# Shaping a helical minibinder against corrinoid adenosyltransferase

Target, corrinoid adenosyltransferase from Erysipelotrichia bacterium: MKISTKKGDYLFTDIKNKRVRKDDKIIEALGMIDETIISIIEADSYEDIPYVQEIVEALSAIAGFVSGYKEGFDLSILLTKIEKDIESCPSTFKFNYPYKQKEKIALSNARVKVRALERALVAVNKTEVFYLPFINRLSDFMYCLQVKM

Starting binder: SMSEKKKELLRKHFRVYYKIKQPLMRRLRRAESDGSDEKRKERLKRAIEALDKFYQKFKEYIESN

Backbone model:
């Protein structure tokens, strides 16, 4: 509904400015989700990533949530799966092989994107942040995959 | 403006999608022509399908807001 009074115009402008600042963080997070999903798909094309379809679908759904297209959803089953794999990860690491393999480079890039995505999602300042534990553990999961290669 | 930022995000989305899809398609064509095993070909086909599905879904999210 359009407000035609001078006072109504002022209030509308103030609400618009606050909405613009919030939307900037959302746009940035959506861009990071985009890059992260694509980097995971690329890494999976070299070496199978466990649960990759579920992971891509979860990240895509988070994009839908932060953009306002979707409501919140349950990540608990997927989170439990990746946490189990993290728990089995070796706690002591041997000498690393050189980073000259495409598979390792692609996976390392995907992990870097997941970490950047976490920072971008924290900045979105949503009242509901059910997805942050998943993003945090996804970074650890990617690290475990790197170690096992 | 917000509309312009969304347009720029969609343009970047297409550029990144295209940048990744082209090498995947080349790798699939090579795998099909050189007799690569079925598991490698299936992995490449799956990656391309996931990329296409995500491209359309992300576009929907941005355009609906």
């Amino acid at each position: 509904m359009k407000i035609s009074t001078k006072k109504g115009d002022y209030l509308f402008t103030d609400i618009k400015n606050k909405r613009v600042r919030k939307d900037d963080k959302i746009i940035e997070a959506l861009g990071m989700i985009d890059e992260t999903i694509i980097s995971i798909i690329e890494a999976d094309s070299y070496e199978d990533i466990p649960y990759v379809q579920e992971i891509v679908e979860a990240l895509s759904a988070i994009a839908g949530f932060v953009s306002g297209y979707k409501e919140g959803f349950d990540l608990s089953i997927l989170l439990t799966k990746i946490e189990k794999d993290i728990e089995s990860c070796p706690s002591t690491f041997k000498f690393n092989y050189p980073y000259k393999q495409k598979e390792k480079i692609a996976l390392s890039n995907a992990r870097v994107k997941v970490r950047a995505l976490e920072r971008a999602l924290v900045a979105v300042n949503k009242t509901e942040v059910f997805y942050l534990p998943f993003i945090n553990r996804l970074s650890d999961f990617m690290y475990c995959l790197q170690v096992k290669m | 403006s917000m509309s312009e930022k969304k347009k720029e995000l969609l343009r970047k989305h297409f550029r990144v999608y295209y940048k990744i899809k082209q090498p995947l398609m080349r790798r699939l064509r090579r795998a099909e022509s050189d007799g690569s095993d079925e598991k490698r070909k299936e992995r490449l086909k799956r990656a391309i399908e996931a990329l296409d599905k995500f491209y359309q879904k992300f576009k929907e999210y941005i355009e609906s807001n």

Every structure and outcome here is computational: a prediction, not an assay, decided each verdict.

## The binder face along target Ile27, Leu30 and Ala63

The first mutant of the starting binder was p.Ile20His + p.Phe58His. Ile20, in helix 1, had rested on target Ile38, and Phe58, in helix 2, on target Leu30, Asp34 and Ala63. Predicted affinity fell sharply, so the starting design remained the current lead. His20 still touched target Ile38, while His58 hydrogen-bonded to target Asp34 and Ser60 but left Leu30 and Ala63. The polar bonds probably did not repay the lost hydrophobic packing.

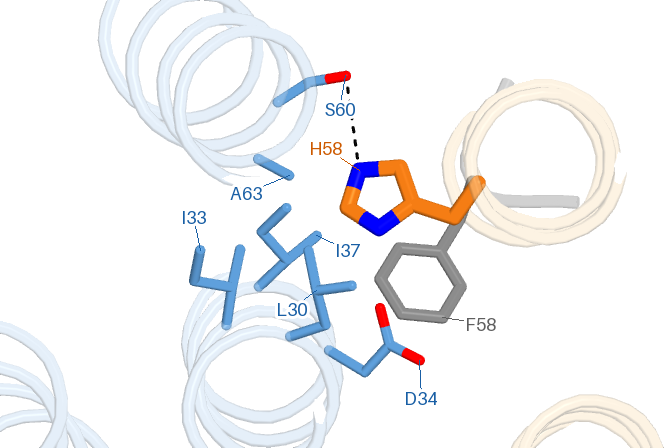
Replacement p.Phe58His, with the old side chain gray, the new one orange, and target residues including Leu30, Asp34 and Ser60 blue. The close-ups each come from a single predicted structure, whose polar contacts are dashed; the text goes by what most predictions agree on, which may be fewer bonds.

Near the binder's N-terminus, p.Met2Arg + p.Lys5Tyr replaced a methionine lying against target Asp23 and Ile27 and a lysine salt-bridged to target Asp24. Following these replacements, the binder was expected to bind much more weakly. Arg2 paired with target Asp23, and Tyr5 hydrogen-bonded to target Asp24 and touched Ile27. Losing the methionine's packing or the lysine's charge may have outweighed these gains.

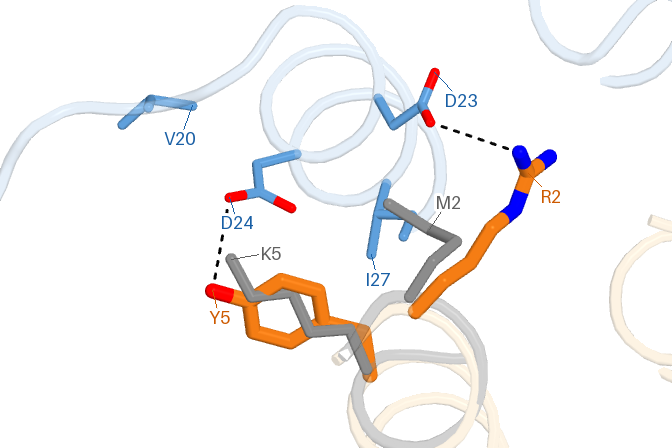
Replacements p.Met2Arg + p.Lys5Tyr beside target Asp23, Asp24 and Ile27.

Next came p.Leu9Phe + p.Tyr61Ile. Leu9, in helix 1, had covered target Ile27 and Leu30, while Tyr61, late in helix 2, had spanned target Ala63, Gly64, Tyr69 and Lys70. The pair was predicted to weaken binding greatly. Phe9 kept the leucine's partners and added target Gly31, but Ile61 only grazed target Ser60 and Ser67. Uncovering the Tyr69 patch was a plausible cost.

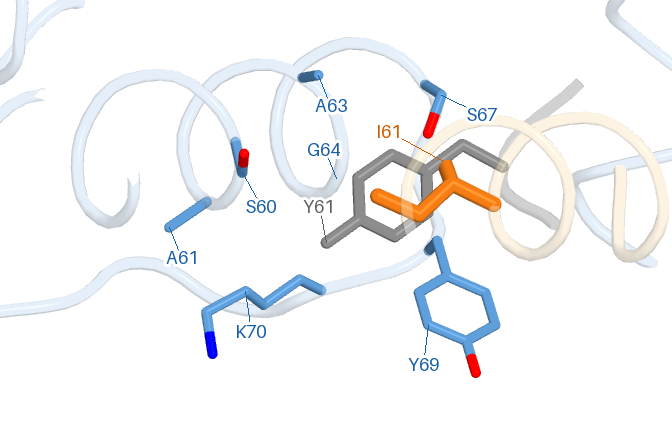
Replacement p.Tyr61Ile near target Ala63, Gly64, Ser67 and Tyr69.

## Helix 2 and its partners in helix 1

In p.Arg43Leu + p.Phe54Gly, both replacements lay in helix 2. Arg43 had run along target Asp44, Ser45 and Tyr46 and paired with Asp48; Phe54 had covered target Asp34, Ile37 and Ile38. Computed affinity dropped steeply, and the binder could not be placed reliably. Leucine cannot form a salt bridge, and glycine both removes the ring and destabilizes helices, so either could have contributed.

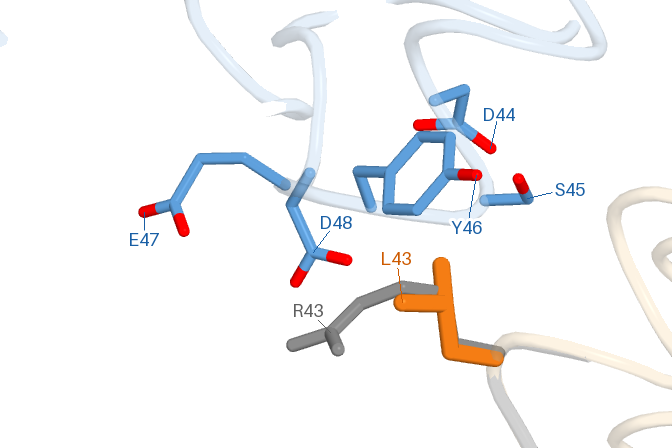
Replacement p.Arg43Leu, overlaid on the earlier pose, near target Asp44, Tyr46 and Asp48.

The mutant p.Leu9Val + p.Tyr61Lys altered the binder residues facing target Ile27 and Leu30 and the Tyr69 patch. With these replacements, modelled binding was far weaker. No trustworthy arrangement emerged, but valine's shorter reach and lysine's charge may have suited these largely nonpolar contacts poorly.

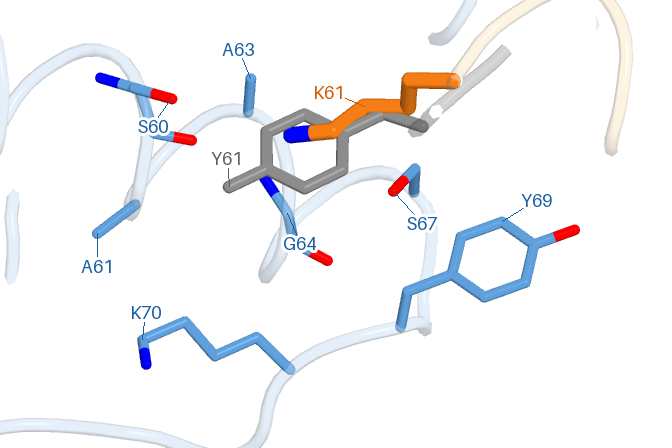
Replacement p.Tyr61Lys with target Ala63, Tyr69 and Lys70.

In helix 1, p.Met2Leu + p.Leu9Phe changed two residues that had shared target Ile27. This combination was predicted to weaken binding severely, and the binder's position became uncertain. Both sites stayed hydrophobic, which suggested that shape mattered, although no contacts were available to show how.

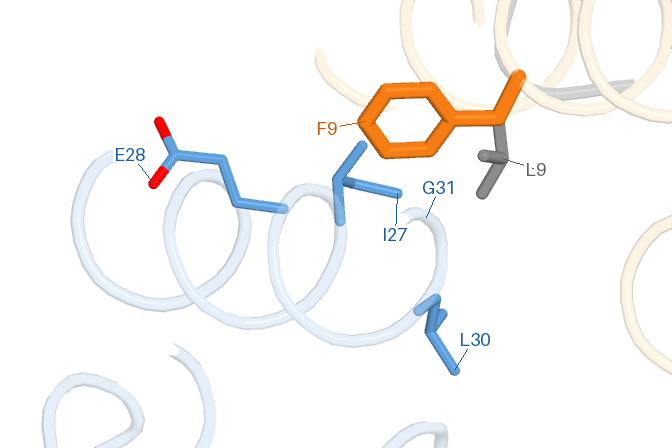
Replacement p.Leu9Phe, overlaid on the earlier pose, beside target Ile27, Leu30 and Gly31.

The pair p.Leu44Ala + p.Tyr61Val replaced a helix 2 leucine that had merely brushed target Ser45, along with the ring lying against target Tyr69. Predicted affinity declined. Ala44 made no lasting contact, and Val61 only skimmed target Leu30, Ala63 and Ser67. Like isoleucine, valine branches at its beta carbon, a shape that apparently fitted this patch badly.

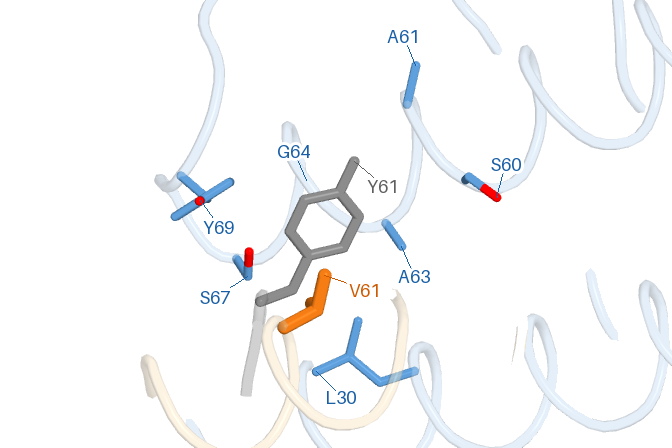
Replacement p.Tyr61Val near target Leu30, Ala63, Ser67 and Tyr69.

With p.Leu44Ile + p.Phe58Leu, the same peripheral leucine changed alongside the ring covering target Leu30, Asp34 and Ala63. Afterwards the binder was expected to bind much more weakly, and it had no dependable placement. Leu58 may have underfilled the ring's space, though isoleucine at 44 could also have disturbed the binder's helix.

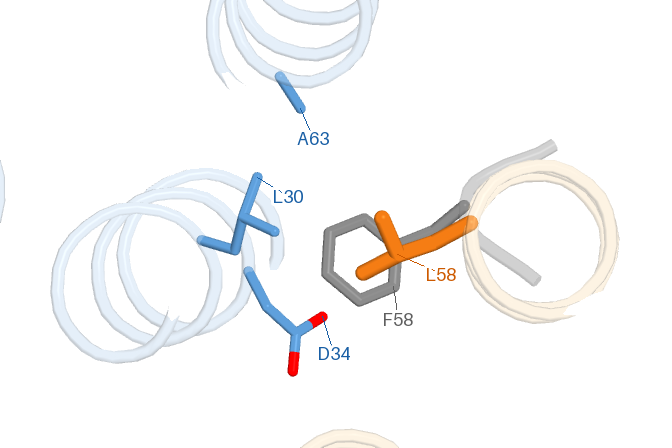
Replacement p.Phe58Leu with target Leu30, Asp34 and Ala63.

The mutant p.Tyr17Asn + p.Phe58Tyr removed a helix 1 ring that had lightly touched target Ile38 and added a hydroxyl to the ring over target Leu30. It was predicted to weaken binding greatly. The complex was too uncertain for contacts to explain this. Asparagine is a poor helix former, so one possibility was a less stable helix 1.

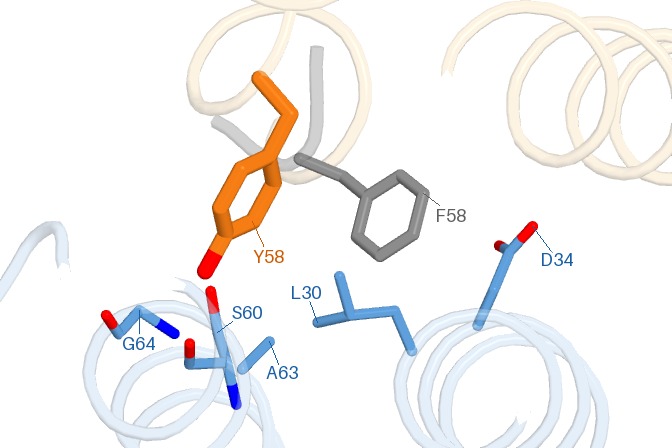
Replacement p.Phe58Tyr, overlaid on the earlier pose, near target Leu30, Asp34 and Ala63.

In p.Ala50Leu + p.Phe58Tyr, the same hydroxyl accompanied a larger side chain at binder position 50, where alanine had touched only target Ile41. Predicted affinity improved, and this mutant became the current lead. Leu50 kept target Ile41 and reached Val52 and Gln53. Tyr58 lay against target Leu30 and Asp34 and hydrogen-bonded to the Leu30 backbone, while binder Glu60 gained a hydrogen bond to target Tyr69. Broader packing and the added bonds probably helped, but neither replacement was tested alone. Tyrosine was evidently acceptable at 58, casting suspicion on Asn17 in the preceding mutant.

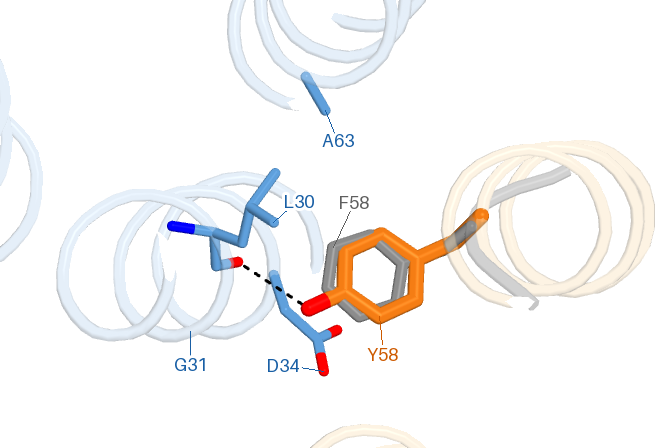
Replacement p.Phe58Tyr beside target Leu30, Gly31, Asp34 and Ala63.

## The target's acidic residues Glu42, Glu57 and Asp34

On this new background, p.Lys6Gln + p.Pro23Arg changed two helix 1 residues: Lys6 had grazed target Ile27, and Pro23 had lacked a steady partner. Following these replacements, modelled binding was weaker. Gln6 settled on target Ile27 and Arg23 paired with target Glu42, but binder Met2 lost its packing and binder Glu60 its hydrogen bond. The local gains seemed not to cover those losses.

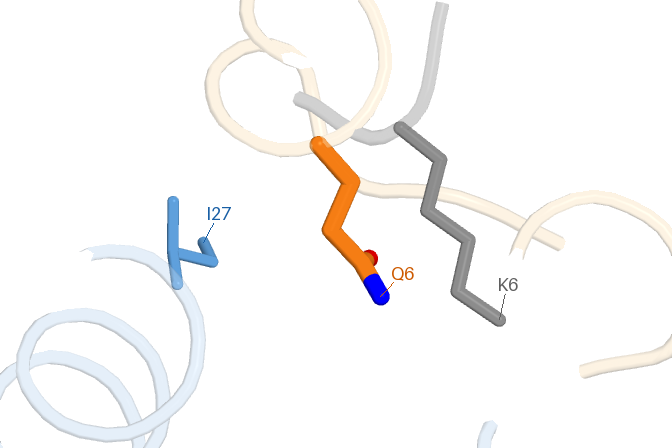
Replacement p.Lys6Gln beside target Ile27.

The mutant p.Pro23Arg + p.Lys53Pro combined that arginine with replacement of a helix 2 lysine salt-bridged to target Glu57. It was predicted to weaken binding severely. Arg23 again found target Glu42, but Pro53 had no stable partner, the binder shifted, and its His13 lost a hydrogen bond to target Asp34. Proline lacks a backbone amide hydrogen and probably distorted helix 2.

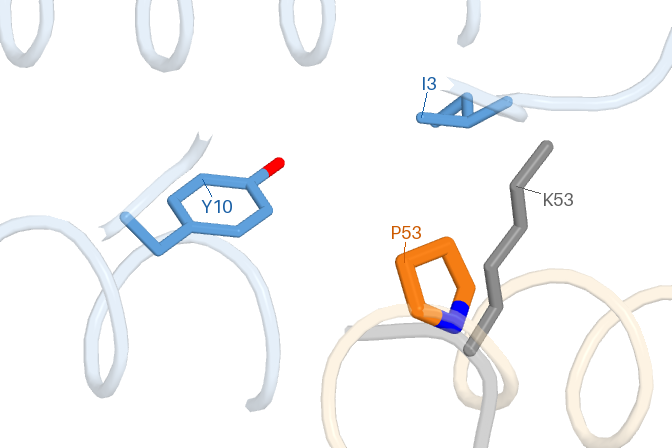
Replacement p.Lys53Pro, with the old binder overlaid on the new pose, and target Ile3 and Tyr10.

Before p.His13Lys + p.Lys57His, binder His13 had both packed against and hydrogen-bonded to target Asp34, while binder Lys57 had scarcely reached target Ser60. Computed affinity fell sharply. Lys13 formed a salt bridge with target Asp34, and His57 made no steady contact. The binder moved, losing its Met2 packing and Lys5 salt bridge. Histidine's geometry may have mattered more than an opposite charge.

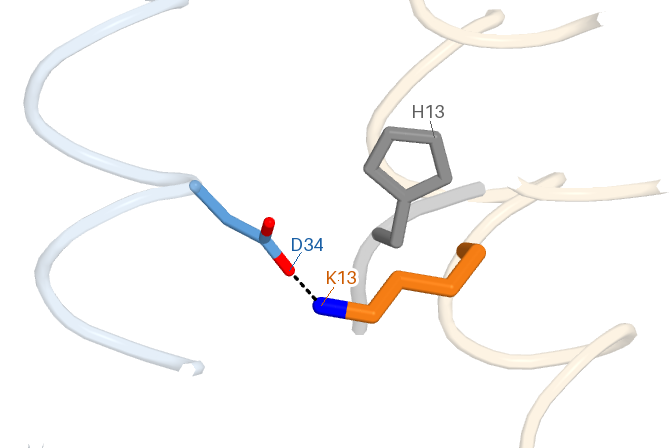
Replacement p.His13Lys beside target Asp34.

## The patch around target Tyr69

At the binder's C-terminal end, p.Tyr61Trp + p.Ser64Phe enlarged two residues that had both touched target Tyr69. The resulting binder was expected to bind more weakly. Trp61 spread over target Leu30, Ala63, Gly64, Ser67 and Tyr69, and Phe64 also met target Tyr69, but binder Glu60 lost hold of it. Extra bulk apparently brought no advantage, though the contacts did not clearly explain the decline.

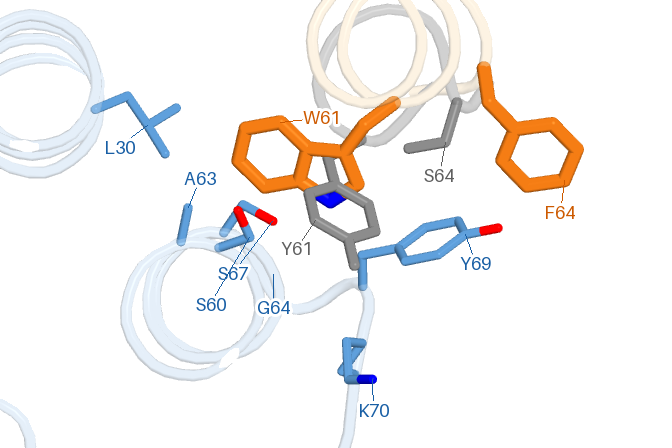
Replacements p.Tyr61Trp + p.Ser64Phe near target Leu30, Ala63, Ser67 and Tyr69.

The pair p.Tyr58His + p.Tyr61Pro replaced the tyrosine bonded to target Leu30 and the one covering the Tyr69 patch. It was predicted to weaken binding greatly. His58 hardly reached target Asp34, and Pro61 made no lasting contact. Losing two neighbouring anchors, perhaps with a disrupted helix, was the likely cause.

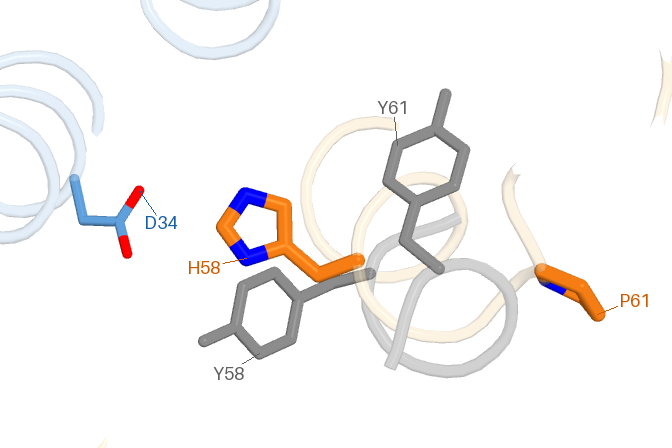
Replacements p.Tyr58His + p.Tyr61Pro, with the old binder overlaid on the new pose, and target Asp34.

In p.Leu24Lys + p.Tyr61Leu, a helix 1 leucine that had brushed target Ser45 changed together with the ring on the Tyr69 patch. Predicted affinity dropped steeply. Lys24 formed a salt bridge with target Glu42, and Leu61 retained target Ala63, Gly64 and Tyr69, although binder Glu60 disengaged. These contacts explained little of so large a loss; Leu24 may have supported the binder's own fold.

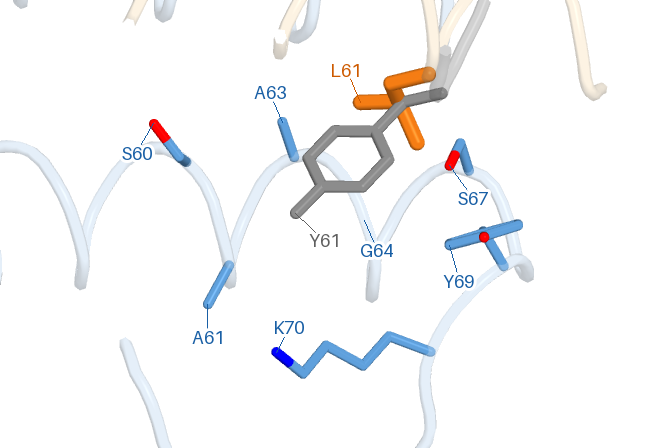
Replacement p.Tyr61Leu beside target Ala63, Gly64, Tyr69 and Lys70.

The mutant p.Val16Leu + p.Tyr61Leu joined the same replacement at 61 to one in mid-helix 1, where Val16 had touched only target Ile38. Following this pair, modelled binding was stronger, and the mutant became the current lead. Leu16 spanned target Asp34, Glu35 and Ile38, and binder Asn65 came to rest on target Tyr69. Leu61 made the same contacts as in the preceding mutant, and binder Glu60 again disengaged. The contrast therefore pointed to the partner replacements: Leu16 probably helped through wider packing, Lys24 probably hurt, or both.

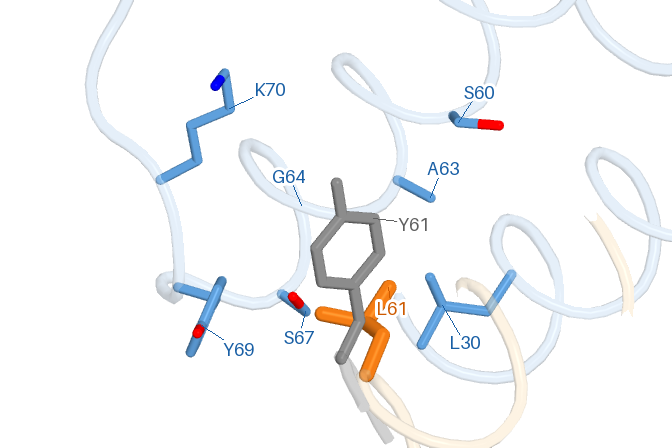
Replacement p.Tyr61Leu near target Leu30, Ala63, Gly64 and Tyr69.

## The target's edge from Asp44 to Asp48

The pair p.Arg27Gln + p.Arg43Lys altered one arginine in each binder helix. Arg27 had hydrogen-bonded to target Ser45 and leaned on Tyr46; Arg43 had lain along target Asp44 to Glu47 and paired with Asp48. The replacements were predicted to leave binding about unchanged and were not kept. Gln27 lost contact and binder Arg46 lost its salt bridges, but Lys43 still paired with target Asp48. New hydrogen bonds from binder Lys43 and Arg40 to the target backbone may have compensated.

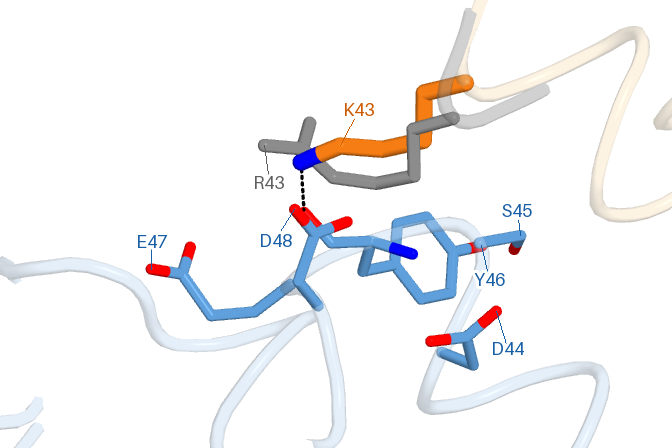
Replacement p.Arg43Lys beside target Asp44, Ser45, Tyr46, Glu47 and Asp48.

## The whole interface

The best design carried p.Val16Leu + p.Ala50Leu + p.Phe58Tyr + p.Tyr61Leu. Its interface was confidently modelled, and its predicted binding was far stronger than that of the starting binder.

Final binder: SMSEKKKELLRKHFRLYYKIKQPLMRRLRRAESDGSDEKRKERLKRAIELLDKFYQKYKELIESN

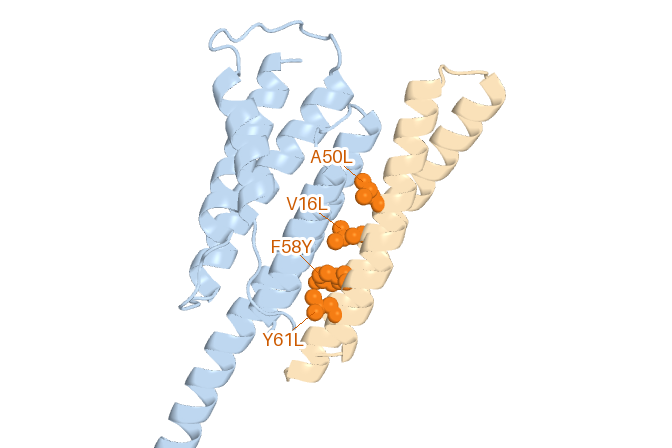
The final complex, with the target pale blue, the binder pale orange, and side chains that differ from the start as orange spheres.

The predictions favored hydrophobic coverage of target Ile27, Leu30, Ile37, Ile38 and Ile41, supplied by binder Met2, Leu9, Leu16, Ile20, Leu50, Leu51, Phe54 and Tyr58. Both gains included enlarging a small contacting residue to leucine, at 16 or 50, though always with a second replacement. Binder position 58 did best with phenylalanine or tyrosine, and 61 with tyrosine or leucine reaching target Ala63, Gly64 and Tyr69.

Around this core, the favored designs kept binder Lys5, Lys12 and His13 opposite target Asp24, Glu35 and Asp34, respectively, and a positive side chain at binder position 43 for target Asp48. The predictions disfavored mutants that put proline or glycine into helix 2, histidine or leucine at 58, or beta-branched, charged or oversized residues at 61, as well as those that changed binder Met2 or Leu9. A new salt bridge was never enough to improve predicted binding in the mutants that gained one.